Student: The target is DUF370 domain-containing protein.

Target sequence: MILHLGGDVVVSMRNIIAIFDIETINASRINREFLHIAEEEGFVRRISDDEPKTFILAEIDKKSVVFLSPISSSTLLKRSSFIDGIALDSKETEGA

Starting minibinder: SAFIRANIEALKNQIELMKEQIEELRAARKSASGEKREKIDELIEQLKQAIEDFKALVAEGDPTDYNKNAATFLKAQLARMQAEKILAQ

The two are predicted to dock like this:
Amino acid sequence: MILHLGGDVVVSMRNIIAIFDIETINASRINREFLHIAEEEGFVRRISDDEPKTFILAEIDKKSVVFLSPISSSTLLKRSSFIDGIALDSKETEGA
Amino acid sequence: SAFIRANIEALKNQIELMKEQIEELRAARKSASGEKREKIDELIEQLKQAIEDFKALVAEGDPTDYNKNAATFLKAQLARMQAEKILAQ
Repeated sequence: MILHLGGDVVVSMRNIIAIFDIETINASRINREFLHIAEEEGFVRRISDDEPKTFILAEIDKKSVVFLSPISSSTLLKRSSFIDGIALDSKETEGA
Repeated sequence: SAFIRANIEALKNQIELMKEQIEELRAARKSASGEKREKIDELIEQLKQAIEDFKALVAEGDPTDYNKNAATFLKAQLARMQAEKILAQ
């Protein structure tokens, strides 16, 4: 199953580790430091010039990628309703 | 509102990947010296801690308050990314 992250970017659901609201960056110094280092070290893929609304931790071919997506976390969650471990979304399968 | 979601299968896969990275780092350590060796040692310890943290998340089963766990995910991801970079050298 594929998740569309915006633009022409699609990622397999199996490669997604976690999806965060962009405001999570502001929750602590550790979170801000993470994104700064990830950008500096070349791991960030910005999907759009639009202000990002989410960041996604992914692993593709055993390599880490951090996507900055203009799609809201609630929209991505609905698209990813089949992600294992989200009981509400599993209950809503095919109905969403 | 802030929101975090994690895939349990992905957490288990991350544990196995971090174990693989530790073995690769141990091998790379044999030919490293100075700051590179010290950084490798630091990364091995960070990855060991991340593995234990992820095992605890998997074992808890149900608490999905990912806002409280954001730092855990981000610290582990940072250790993995830095390991990837040093192993590519």

Tutor: The structures, and whether each change strengthens, weakens or preserves binding, are computed rather than measured.

Student: The first step is A10P, in the binder's helix 1, where alanine grazes target I16 and I17. What happens?

Tutor: Predicted binding is about the same, so the start remains the running best. Proline brushes only I16. It often strains helices, but seems tolerated here.

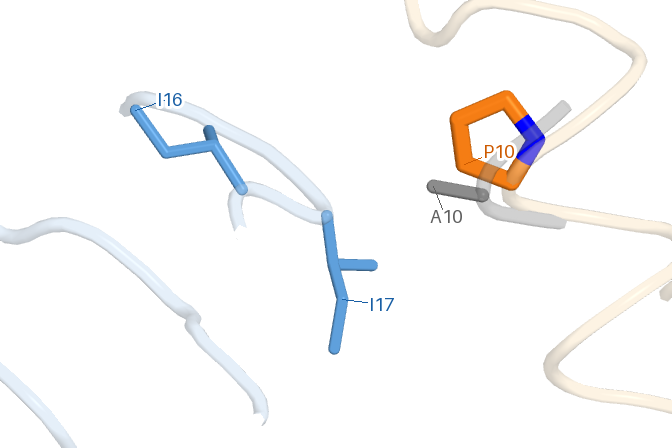
A10P beside target I16 and I17, with the old side chain gray, the new one orange and target residues blue. These views use one predicted model apiece and draw its polar contacts as dashes; the text counts only contacts that most of the models share.

Student: What about K75W in helix 3, where lysine lightly touches target I30?

Tutor: That gives a poorer predicted binder. Tryptophan rests against I30, but binder L74 loses target L57. The bulky ring may gain its contact at its neighbor's expense.

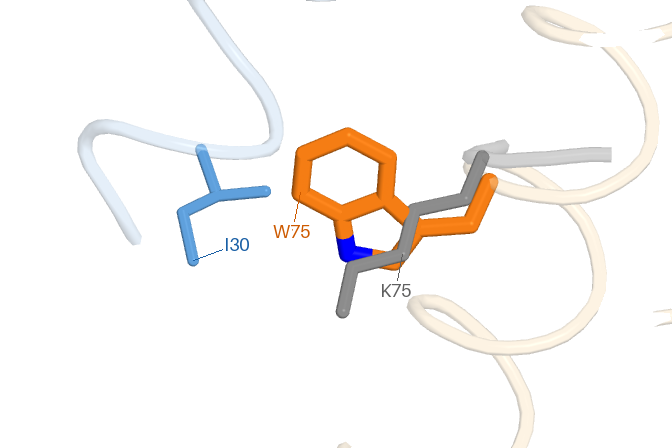
K75W beside target I30.

Student: And I8T in helix 1? The isoleucine has no lasting contact with the target.

Tutor: The prediction hardly moves. Threonine finds no steady partner either, which probably explains why.

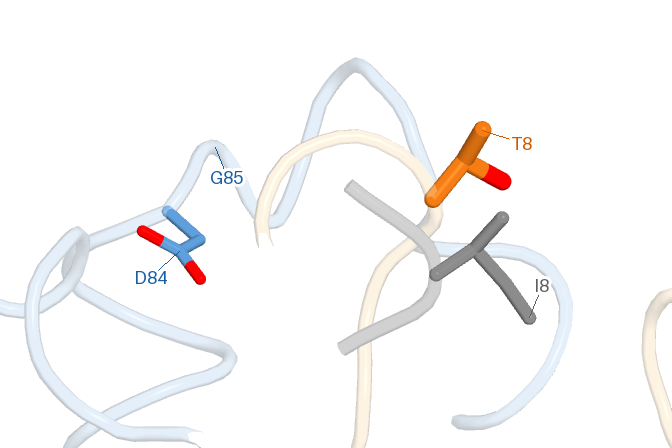
I8T with target D84 and G85.

Student: F54, in helix 2, also lacks a steady target contact. How does F54Y fare?

Tutor: It is a better predicted binder and becomes the running best. Tyrosine just reaches target I17, and binder L17 now lies against target E59. The added hydroxyl may subtly adjust the fit, though so light a touch hardly explains the gain.

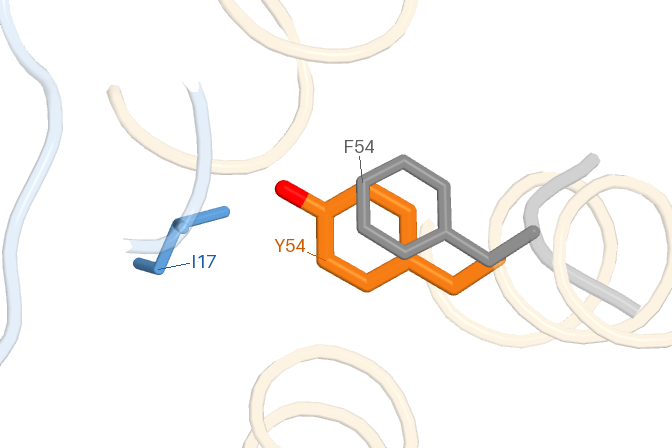
F54Y beside target I17.

Student: F73Y adds a hydroxyl in helix 3, where phenylalanine sits against target I17, A18 and F20. What follows?

Tutor: A better predicted binder, so the running best is now F54Y/F73Y. The ring keeps those partners. Elsewhere, binder F3 gains target S80, binder Q77 meets target I17, and binder N7 hydrogen-bonds to that residue's backbone. The benefit may come from how the surrounding interface settles.

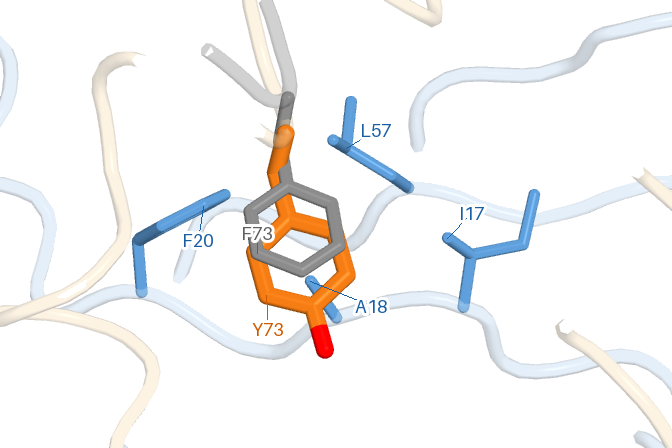
F73Y with target I17, A18, F20 and L57.

Student: In helix 3, R80 skims target E59, K62 and S64. Does R80K matter?

Tutor: It makes a comparable predicted binder and is not kept. Lysine hydrogen-bonds to S64, but the salt bridge from binder E20 to target K62 goes, along with some nearby packing. These effects may cancel.

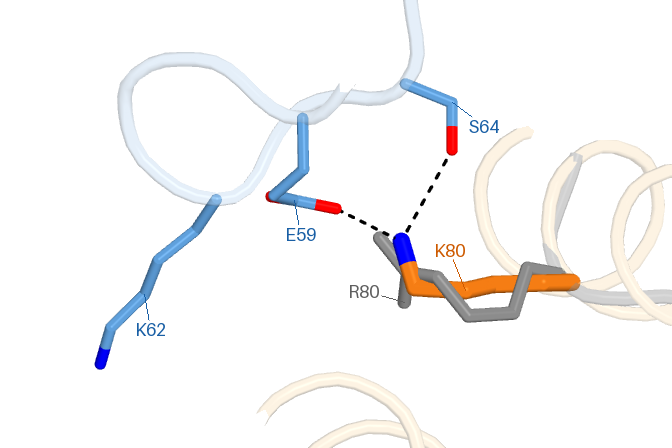
R80K with target E59, K62 and S64.

Student: Its neighbor M81 nestles against target F34, A38, F43 and S64. What does M81R do?

Tutor: The result is a poorer predicted binder. Of those partners, arginine retains only F43. A charged tip probably suits this largely nonpolar patch less well than methionine does, despite new polar contacts with target E59 elsewhere.

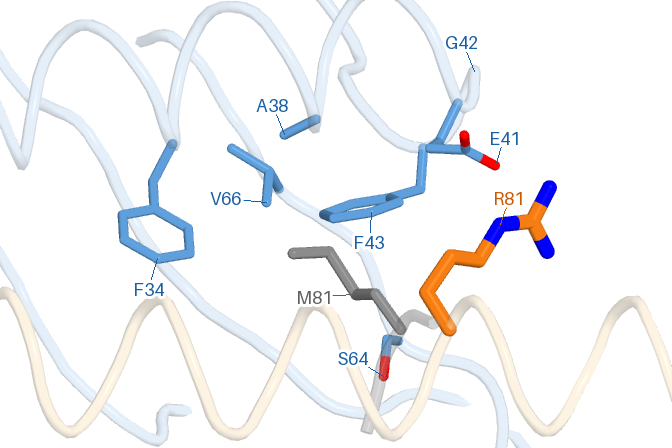
M81R among target F34, A38, E41, F43 and S64.

Student: And F3Y, early in helix 1? Phenylalanine contacts target M13, L77 and S80, and its backbone hydrogen-bonds to target D84.

Tutor: Predicted binding stays level, and F3 remains. Tyrosine keeps the packing without the backbone bond, suggesting that either ring can cover this surface.

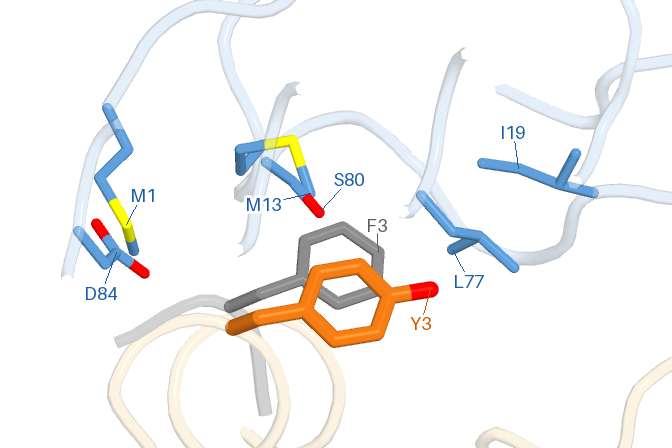
F3Y with target M13, L77, S80 and D84.

Student: What if M81A shortens the methionine lying against target F34, A38, F43 and S64?

Tutor: This variant is a poorer predicted binder. Alanine holds only F43. Since a small neutral residue and a long charged one lose the same partners, filling the patch with nonpolar bulk is probably what counts.

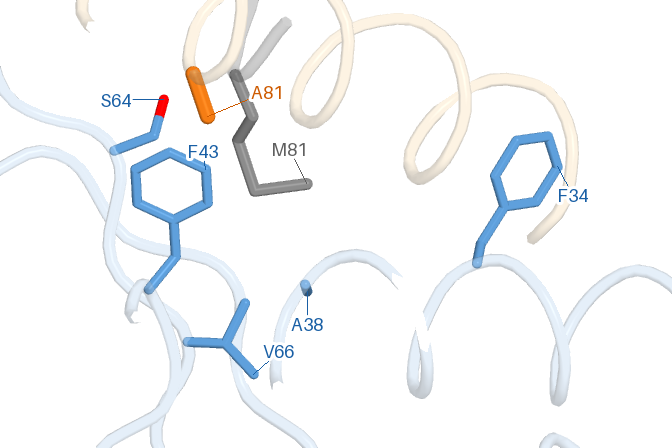
M81A among target F34, A38, F43 and S64.

Student: Y73I removes the ring that meets target I17, A18 and F20. How does it compare?

Tutor: As a predicted binder it roughly matches the running best, which keeps tyrosine. Isoleucine retains A18 and F20 but not I17, and binder L74 loses target L57. A ring is apparently not essential, though the contacts don't explain why isoleucine matches tyrosine when phenylalanine falls short.

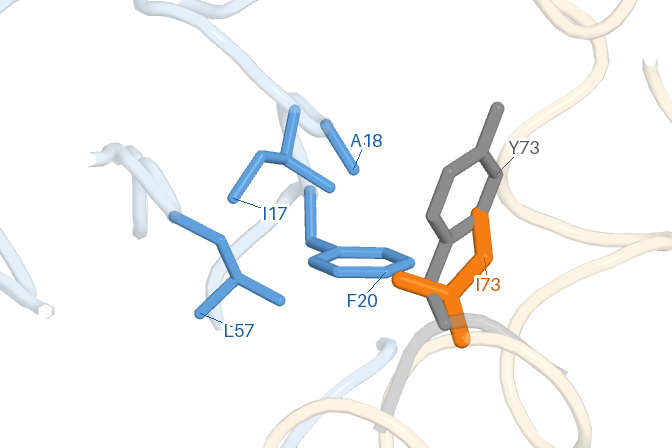
Y73I with target I17, A18, F20 and L57.

Student: What about M81P, at the helix 3 position facing target F34, A38, F43 and S64?

Tutor: It is a far poorer predicted binder. Proline touches F43 and S64 but, like arginine and alanine, misses F34 and A38. It also lacks the backbone hydrogen that helps hold a helix together, so distortion may add to the cost.

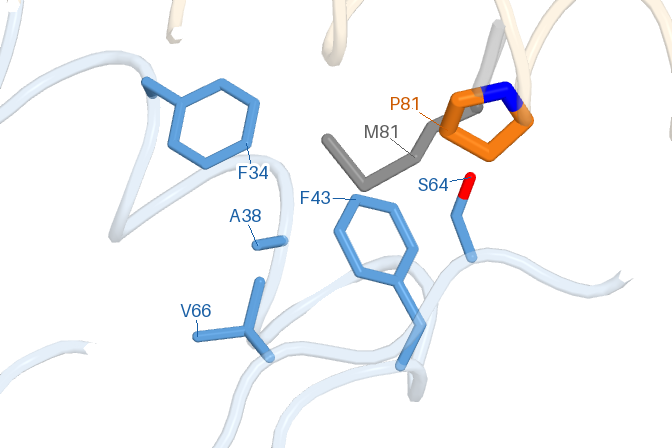
M81P among target F34, A38, F43 and S64.

Student: In helix 1, L17 leans on target E59 and K62. What comes of L17E?

Tutor: A much poorer predicted binder. Glutamate places a negative charge near E59, the binder shifts on the target, and binder N7 loses its hydrogen bonds to the backbone of target I16 and I17. Repulsion is the likely cause, whereas leucine can lie along the carbon stems of charged residues without that penalty.

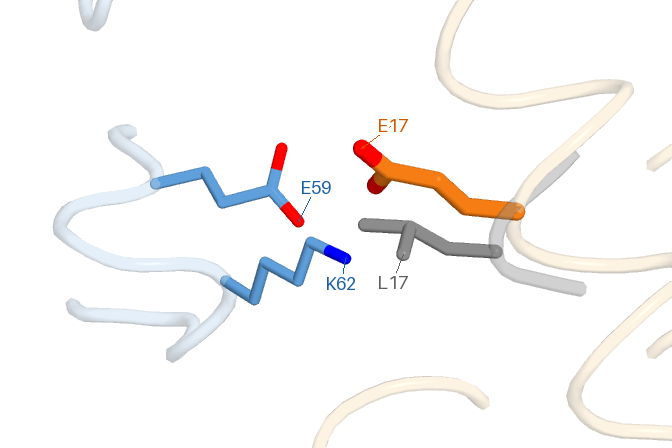
L17E beside target E59 and K62.

Student: Further along that helix, E20 forms a salt bridge with target K62. What does E20D do?

Tutor: It is neither a better nor a poorer predicted binder, so E20 stays. The shorter aspartate loses the bridge, while binder R80 forms one with target E59. The original pair may be dispensable, or the rearranged contacts may compensate.

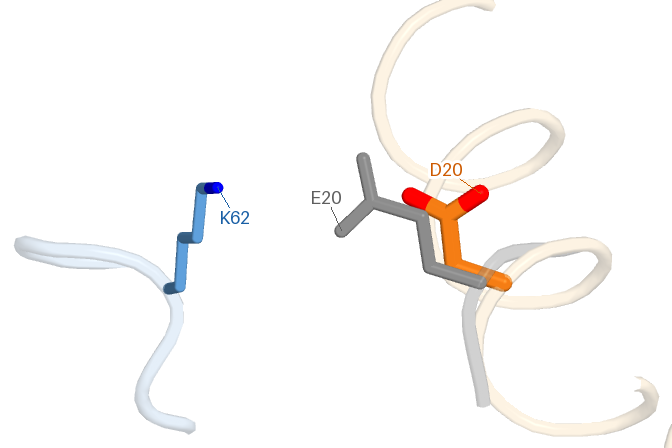
E20D beside target K62.

Student: N67, in helix 3, hydrogen-bonds to target T24. How about N67E?

Tutor: This step yields a better predicted binder, and the change joins the running best. Glutamate keeps the bond, also packs against T24, and hydrogen-bonds to the backbone of target D21. Its extra reach probably helps anchor this end of the helix. Binder Y66 also gains target L77, and binder R80 bonds to the backbone of target K62.

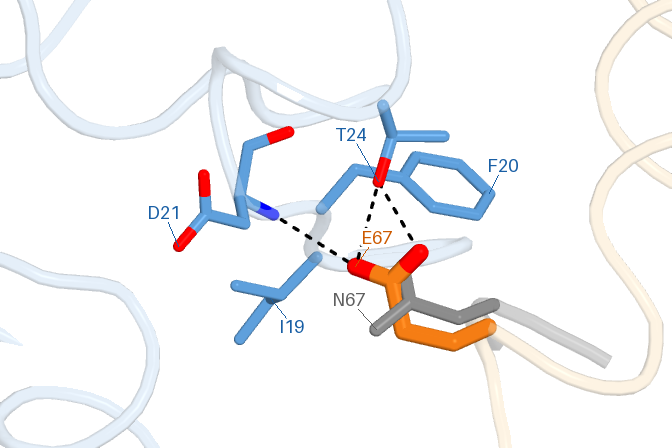
N67E with target I19, F20, D21 and T24.

Student: L74, in helix 3, sits among target N31, F34, F55 and L57. What happens with L74F?

Tutor: The design becomes a poorer predicted binder. Phenylalanine keeps those partners and adds target F20 and T24, so the contacts alone don't explain it. The rigid ring may crowd a space that leucine already fills.

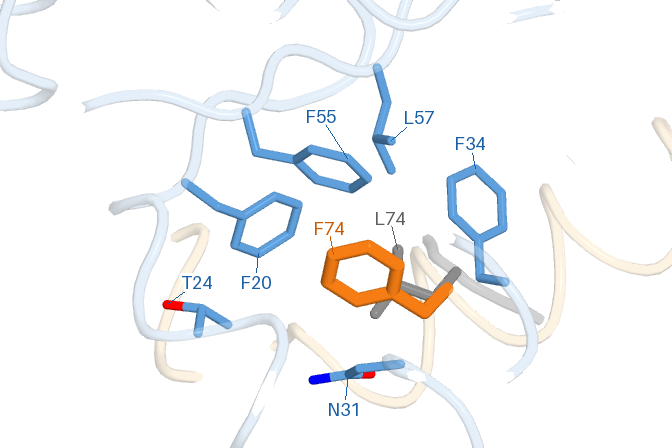
L74F among target F20, T24, N31, F34, F55 and L57.

Student: And Y73L, replacing the tyrosine against target I17, A18 and F20?

Tutor: Leucine makes a poorer predicted binder. It holds only F20, the binder moves, and binder N7 loses its bond to the backbone of target I17. Isoleucine is the same size and is tolerated, so shape probably matters more here than hydrophobicity alone.

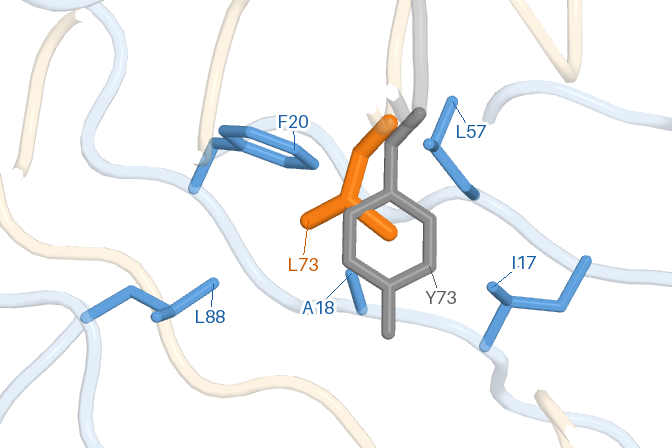
Y73L with target I17, A18, F20 and L57.

Student: Which design is best overall?

Tutor: F54Y/N67E/F73Y, a far better predicted binder than the start, with a confidently modelled interface.

Final sequence: SAFIRANIEALKNQIELMKEQIEELRAARKSASGEKREKIDELIEQLKQAIEDYKALVAEGDPTDYEKNAATYLKAQLARMQAEKILAQ

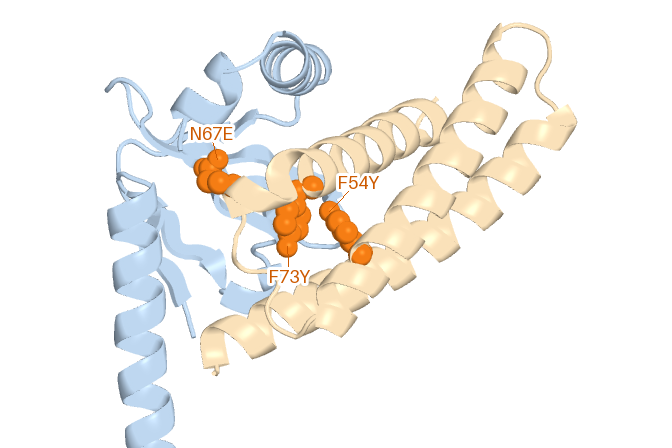
The final complex, with the target pale blue, the binder pale orange and the side chains of F54Y/N67E/F73Y as orange spheres.

Student: So what does this target want from a binder?

Tutor: The predictions favor a well-fitted, largely nonpolar face on helix 3. That means methionine at 81 against target F34, A38 and F43, leucine at 74 against target F34, F55 and L57, and tyrosine at 73 over target I17, A18 and F20, with isoleucine a workable alternative.

Around that core, they favor glutamate at 67 reaching target D21 and T24, tyrosine at 54 near target I17, and leucine at 17 beside target E59. In the model, binder N7 ties helix 1 to the target's backbone, and either phenylalanine or tyrosine serves at position 3. Binder positions 8, 10, 20 and 80 tolerate the changes tried.

The predictions weigh most heavily against a negative charge at binder position 17 and proline at 81. They also disfavor arginine or alanine at 81, leucine at 73, phenylalanine at 74 and tryptophan at 75, even where a larger ring adds contacts.